A nanobody against a DUF4357 domain-containing protein

The target was a DUF4357 domain-containing protein from Bacillota, possibly a single domain of it: MLLFMKRKSRKSGQVIEASCKRTNEGFVVLQGSHIETIDSESIPPGIKERRQRAKIDENGILQENILFRSPSYAAAFVIGGHVNGLVEWKTKDGVSLKEIENSEEN

The binder was a nanobody, numbered sequentially along its chain, and it started as: QVQLQESGGGLVQPGGSLRLSCAASGSKFRFDVAGWYRQPPGKQREWVATIFSSGRANYADSVKGRFAISRDNAKNTVYLQMNDLKPEDTAVYYCNAYDVTNESWGQGTQVTVSS

The two are predicted to dock like this:
């Protein structure tokens, strides 16, 4: 399942556009995604370290796929701050991951 | 069912150019995220370029400044303009596209850069 994030960063003023794939093992942020280059003060320390080790080019473009255990970690990696991945990750039609997971429980 | 068809591959000399096309067939298919990948001889498939529905394009380091991905929504087609081709660009090139929940791949087109 492919999910998208597109939002304007208040930190950089750039539009951040990224995608991830939901798999049985977690959430894979896909290479080609735009990663916010400026960390917020709220960034989880483990995500800060992962961003420092990731293959990201000078323009903030991810050069590798990265697996995260949770949608919030995947979103925090992209945005550089603490966020709710259930709300931020959406299908192309704007359906949030929270809505998808609620329908799957029924 | 959506099918992706690549075209435009061939033999070209170093420094030459090629334009690859990836056309989607099928009702109502849209390229939400599309990309190009390549598989060099005896190596694993590697990412080349991605284009989002917004038109934003992103590239692997090895092809920046030489390759350009674009899209034509009216023709339901994605392109890869390859300039300043080098022998290391020799590979089978695959287009890849996503809609709603599905990932689709083309069959591949051979690009050979050789004198």
């Amino acid at each position: 399942m492919l999910l998208f994030m597109k939002r304007k960063s208040r930190k950089s003023g750039q539009v951040i556009e990224a995608s991830c794939k939901r798999t049985n093992e977690g959430f894979v942020v896909l290479q080609g995604s735009h990663i916010e280059t400026i960390d917020s003060e709220s960034i989880p320390p483990g995500i800060k370290e992962r961003r420092q080790r990731a293959k990201i080019d000078e323009n903030g473009i991810l050069q590798e796929n990265i697996l995260f255990r949770s949608p919030s970690y995947a979103a925090a990696f992209v945005i550089g701050g603490h966020v709710n991945g259930l709300v931020e990750w959406k299908t192309k039609d704007g359906v949030s991951l929270k809505e998808i997971e609620n329908s799957e429980e029924n | 069912q959506v099918q992706l068809q690549e075209s435009g591959g061939g033999l070209v000399q170093p420094g030459g150019s090629l334009r690859l096309s990836c056309a989607a067939s099928g009702s109502k298919f849209r390229f939400d995220v599309a990309g190009w990948y390549r598989q060099p001889p005896g190596k694993q498939r590697e990412w080349v370029a991605t284009i989002f529905s917004s038109g934003r394009a992103n590239y692997a380091d090895s092809v920046k400044g030489r390759f350009a991905i674009s899209r034509d929504n009216a023709k339901n087609t994605v392109y890869l303009q390859m300039n300043d081709l080098k022998p290391e660009d020799t590979a089978v090139y695959y287009c890849n596209a996503y809609d709603v929940t599905n990932e689709s791949w083309g069959q591949g087109t051979q690009v050979t850069v050789s004198s």

All structures and binding outcomes described here came from computational prediction, and none was measured.

The first substitution, R to S at position 30 in the binder's CDR1 loop, came out level with the starting design in the prediction. The arginine had held a positive charge near the target's K92, which the serine only grazed. Removing a like charge might have been expected to help, but these two flexible side chains perhaps repelled each other very little. The starting design remained the template, the best design so far on which each new variant was built.

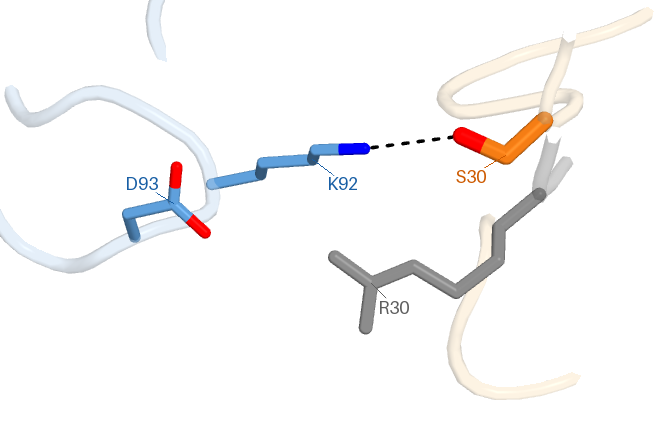
R to S at position 30 is shown with target K92 and D93, the old side chain in gray, the new one in orange and the target's residues in blue. Only one of the repeated predictions is pictured each time, with dashes for its possible hydrogen bonds; the discussion ignores those that don't recur across predictions.

N to L at position 58, in CDR2, came out behind the template. The asparagine had made a hydrogen bond to the backbone of target G32 while resting against target G32 and I61. With leucine, the binder could not be placed reliably. Leucine is similar in size but has no amide, which suggested that the polar bond mattered here.

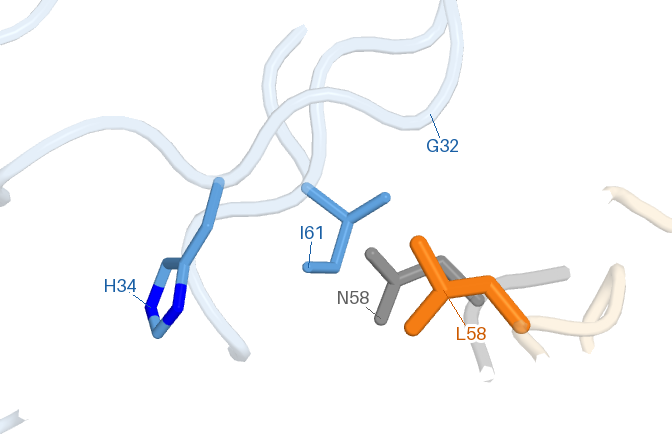
N to L at position 58 is shown with target G32, H34 and I61.

F to Y at position 52, also in CDR2, fell behind in the prediction. The phenylalanine ring had lain against target E17 and A18, whereas the tyrosine variant gave no dependable structure. Tyrosine adds only a hydroxyl, so the site may have lacked either room or a bonding partner for a polar group at the ring's tip.

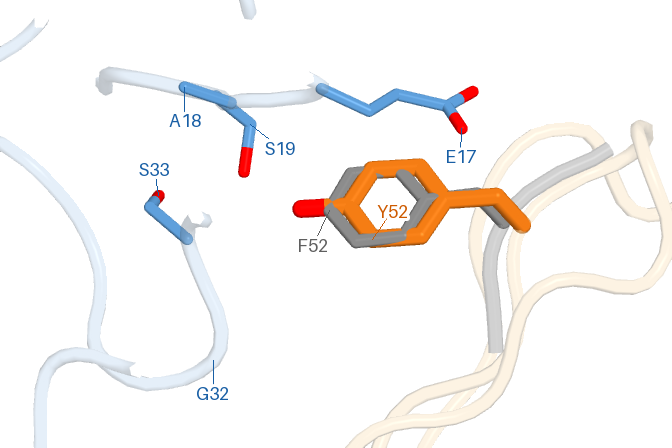
F to Y at position 52 is shown with target E17, A18, S19, G32 and S33.

The next variant combined F to P at position 52 with V to I at position 100, in CDR3, and it came out behind. In the template, binder F52 met target E17 and A18, and binder V100 leaned on target K92. The new contacts were uncertain. Proline removes the aromatic ring and restricts the backbone, a plausible cost, but the two substitutions could not be judged separately.

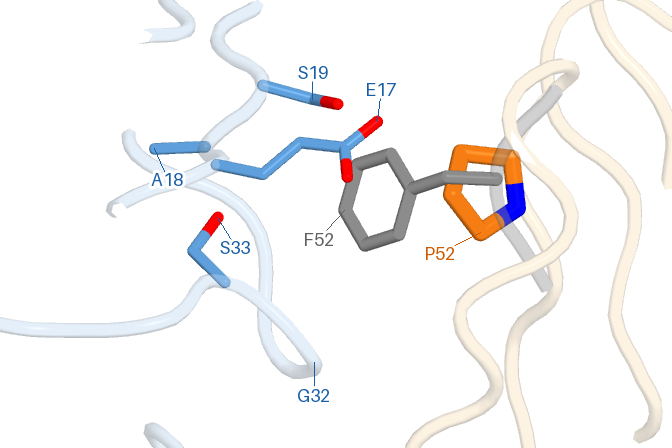
F to P at position 52 is shown with target E17, A18, S19, G32 and S33.

A to E at position 34, in CDR1, came out ahead in the prediction and gave a new template. Neither alanine nor glutamate kept up a contact with the target, although elsewhere the binder's framework residue D61 now rested against target Q63. The effect may have been indirect, since the contacts at position 34 did not explain it.

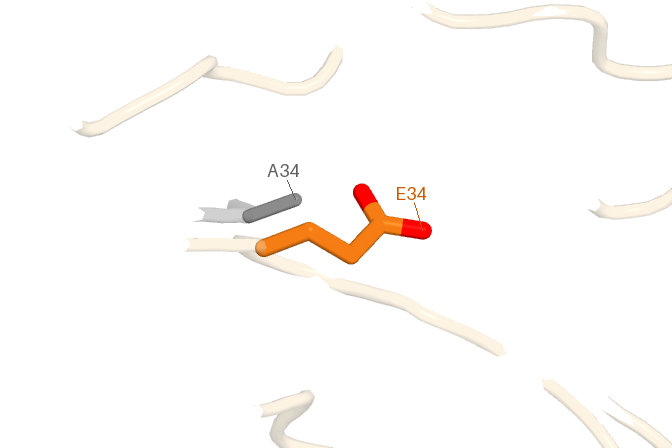
A to E at position 34 is shown, with no target residue near enough to be drawn.

With R to H at position 56, in CDR2, the design came out behind the new template. The arginine had formed hydrogen bonds to target H34 and the backbone of target V15, and had also lain along that histidine. The variant had no well-defined placement. Its shorter side chain probably could not reach the same partners and offered little in their place.

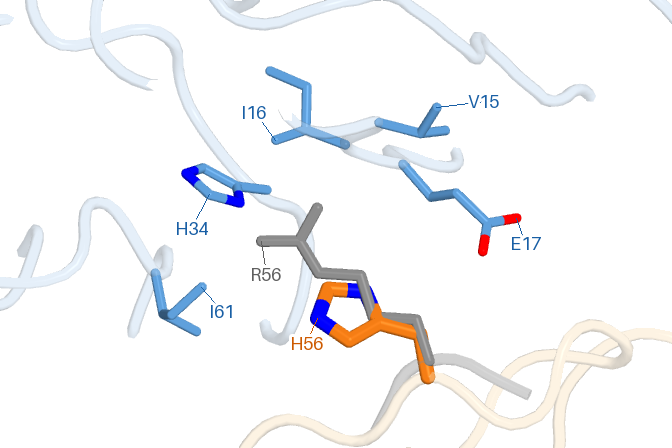
R to H at position 56 is shown with target V15, I16, E17, H34 and I61.

Two CDR2 substitutions together, T to W at position 50 and R to N at position 56, landed far behind in the prediction. Binder T50 had only brushed target Q31 and G32, while binder R56 had bonded to target V15 and H34. No trustworthy arrangement emerged for the pair. Tryptophan may have crowded the interface and asparagine may have been too short, but neither was tested alone.

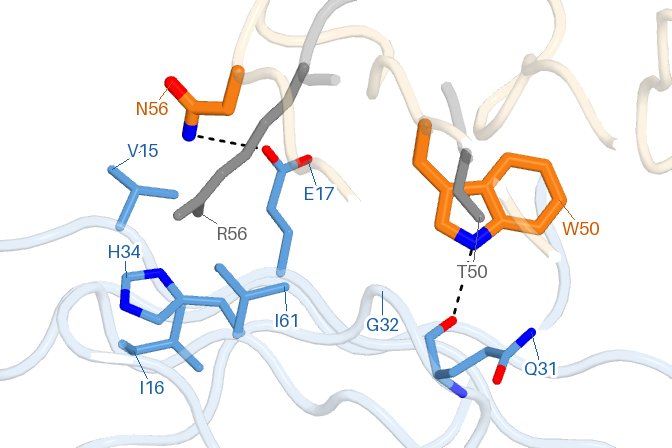
T to W at position 50 and R to N at position 56 are shown with target V15, I16, E17, Q31, G32, H34 and I61.

F to L at position 52 came out far behind. The ring's contact with target E17 and A18 gave way to a complex that could not be modelled with confidence. Leucine is hydrophobic too, but branched and smaller. Taken with the tyrosine result, this pointed to a preference for a flat, wholly nonpolar ring.

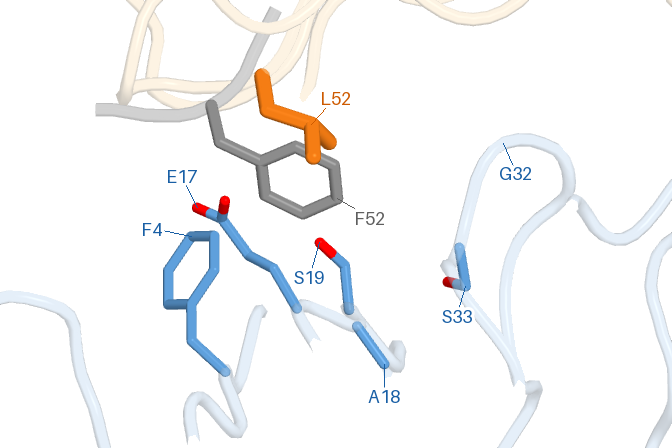
F to L at position 52 is shown with target F4, E17, A18, S19, G32 and S33.

The prediction put S to P at position 54, in CDR2, far behind the template. Serine had supplied a hydrogen bond to target E17, and the proline variant's position on the target was unresolved. Proline has no hydroxyl and restricts how a loop can turn, and either property could have accounted for the loss.

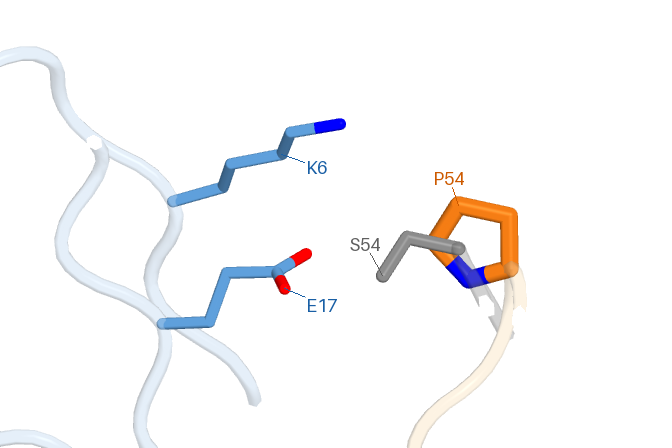
S to P at position 54 is shown with target K6 and E17.

T to Y at position 101, in CDR3, came out far ahead and was carried forward. Threonine had made no lasting contact, whereas tyrosine lay against target M1. Beside it, binder V100 gained a hydrogen bond from its own backbone to that of target L2. Aromatic rings pair well with methionine, and this one may have helped to hold the loop along the target's first strand.

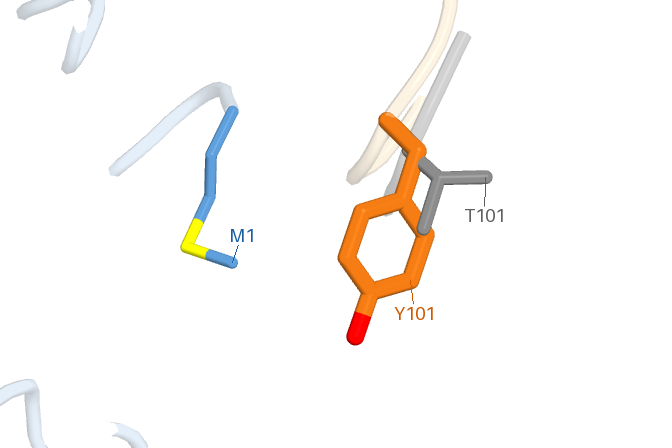
T to Y at position 101 is shown with target M1.

Y to I at position 101 finished far behind this template in the prediction. Isoleucine did not sustain the contact with target M1, and binder F52 also lost a contact with target G32. Hydrophobicity alone seemed insufficient. Like threonine, isoleucine branches next to the backbone, a shape that may have been poorly suited to reaching the methionine.

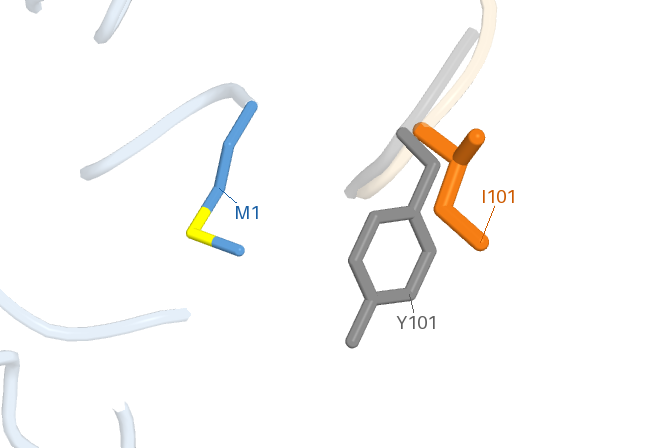
Y to I at position 101 is shown with target M1.

V to L at position 33, in CDR1, moved the design far ahead and became part of the template. By this stage the valine only skimmed target L2, but leucine settled against both L2 and F4. Binder W47 also regained its contact with target Q63, and binder S53 met target K92. The extra carbon probably let the side chain fill a gap over a hydrophobic patch on the target strand.

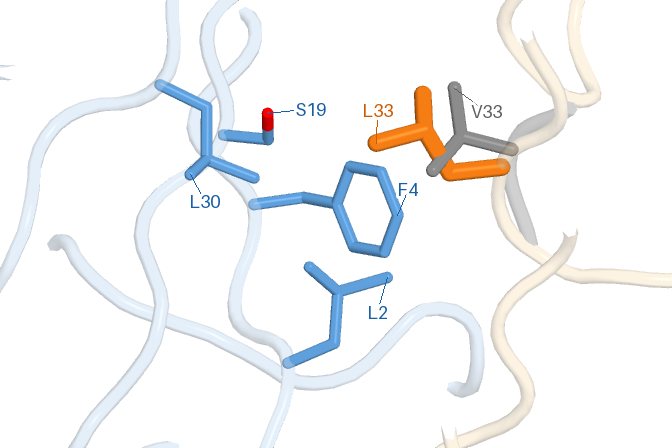
V to L at position 33 is shown with target L2, F4, S19 and L30.

R to S at position 30, repeated on the updated template, came out about even and was not kept. Once more, an arginine close to the like charge of target K92 became a serine that hardly reached it. The same result in two backgrounds suggested that this charge pairing mattered little to predicted binding.

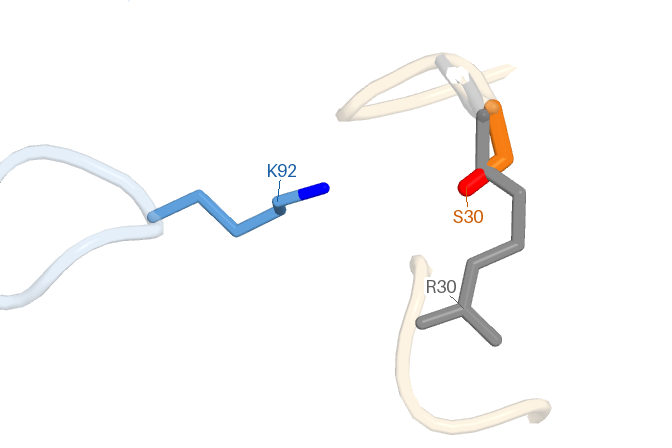
R to S at position 30 is shown with target K92.

A variant with Y to L at position 98 and V to L at position 100, both in CDR3, came out ahead, and both substitutions entered the template. Binder L98 kept the tyrosine's contact with target L2 and added one with target K21. Binder L100 preserved the backbone hydrogen bond to target L2 and now touched target M1 and T91. Broader nonpolar contact around the first strand was a likely reason, though neither leucine could be credited alone.

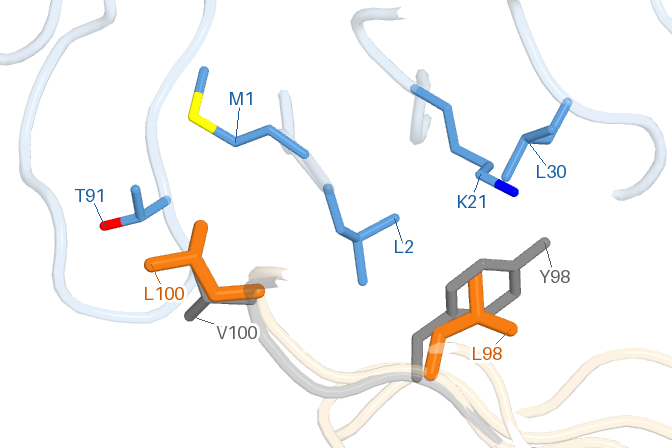
Y to L at position 98 and V to L at position 100 are shown with target M1, L2, K21, L30 and T91.

Y to L at position 101 drew level in the prediction, and the template kept its tyrosine. Leucine made only glancing contact with target M1, where the ring had rested, so the contacts did not explain why it was tolerated. It branches farther from the backbone than isoleucine, which may have helped. Alternatively, the leucines added since the isoleucine variant may have made this position less critical.

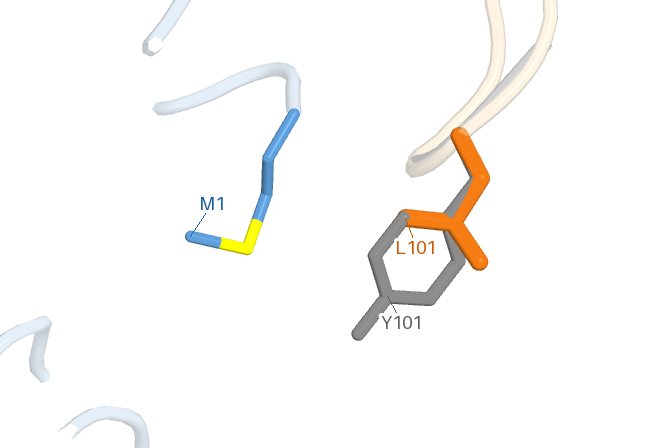
Y to L at position 101 is shown with target M1.

T to P at position 50 came out far behind. Threonine had been only lightly in touch with target Q31 and G32, yet the proline variant yielded no reliable complex. With so little direct contact to lose, the likelier cause was distortion of the binder's backbone at the start of CDR2.

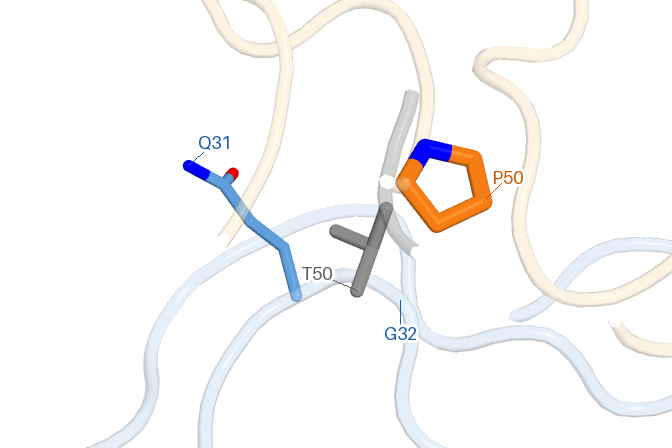
T to P at position 50 is shown with target Q31 and G32, the variant laid onto the earlier design's pose.

Pairing S to K at position 54 with E to W at position 103, in CDR3, left the design far behind in the prediction. Binder S54 had hydrogen-bonded to target E17, and binder E103 had formed a salt bridge with target K21. Where their replacements sat was unclear. Tryptophan cannot form that bridge, and lysine, despite its complementary charge, may have been too long for the serine's place. Either substitution or both could have been responsible.

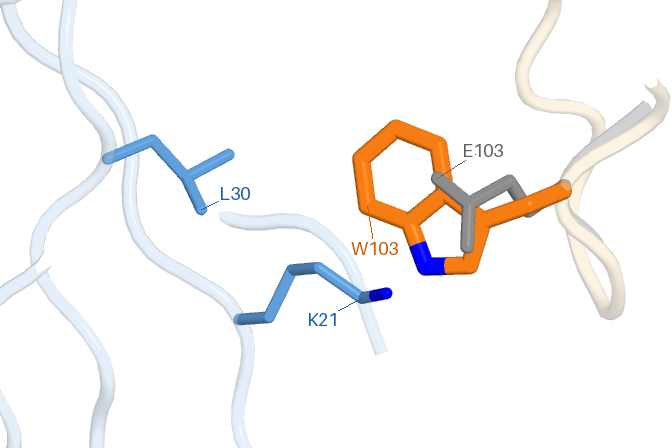
E to W at position 103 is shown with target K21 and L30, the variant laid onto the earlier design's pose.

R to F at position 56 came out on a par with the template, which retained arginine. The hydrogen bonds to target V15 and H34 were exchanged for contact between the ring and target V15 and E17. A large nonpolar surface apparently made up for the lost bonds in a way that the smaller, more polar histidine had not.

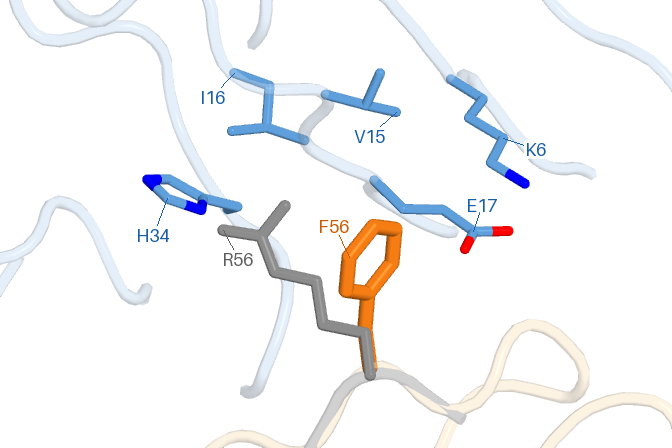
R to F at position 56 is shown with target K6, V15, I16, E17 and H34.

The best design overall carried V to L at position 33, A to E at position 34, Y to L at position 98, V to L at position 100 and T to Y at position 101. It came out far ahead of the start in the prediction, with a confidently modelled interface, and its sequence was: QVQLQESGGGLVQPGGSLRLSCAASGSKFRFDLEGWYRQPPGKQREWVATIFSSGRANYADSVKGRFAISRDNAKNTVYLQMNDLKPEDTAVYYCNALDLYNESWGQGTQVTVSS

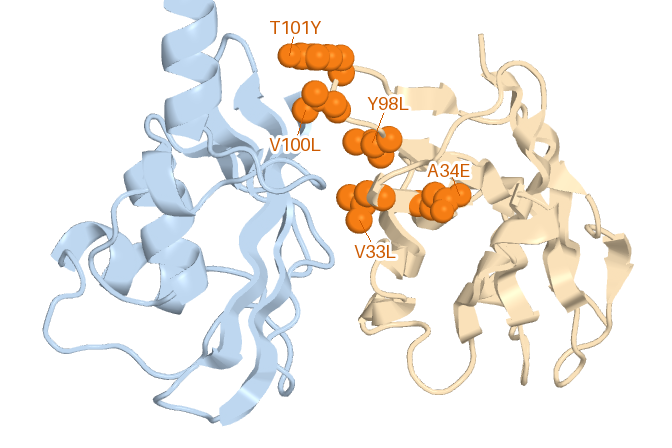
The whole final complex is shown with the target in pale blue, the binder in pale orange and the side chains that differ from the start as orange spheres.

Against this target, the predictions favored a binder that covered M1, L2 and F4 of the first strand with nonpolar side chains of sufficient reach. That meant leucine at binder position 33, the pair of leucines at 98 and 100, and tyrosine at 101, where leucine also served once the others were present. A backbone hydrogen bond from position 100 to target L2 accompanied this packing. Glutamate at binder position 34 was favored without any steady contact of its own.

In CDR2, the predictions favored phenylalanine at 52, the hydrogen-bonding serine at 54 and asparagine at 58, and a large side chain at 56, either arginine or phenylalanine. Binder W47, Y59 and D61 met target Q63, binder K64 paired with target D57 and E58, and binder E103 paired with target K21, although none of these was varied alone. The choices to avoid were proline at 50 or 54, tyrosine or leucine at 52, histidine at 56, leucine at 58, and threonine or isoleucine at 101.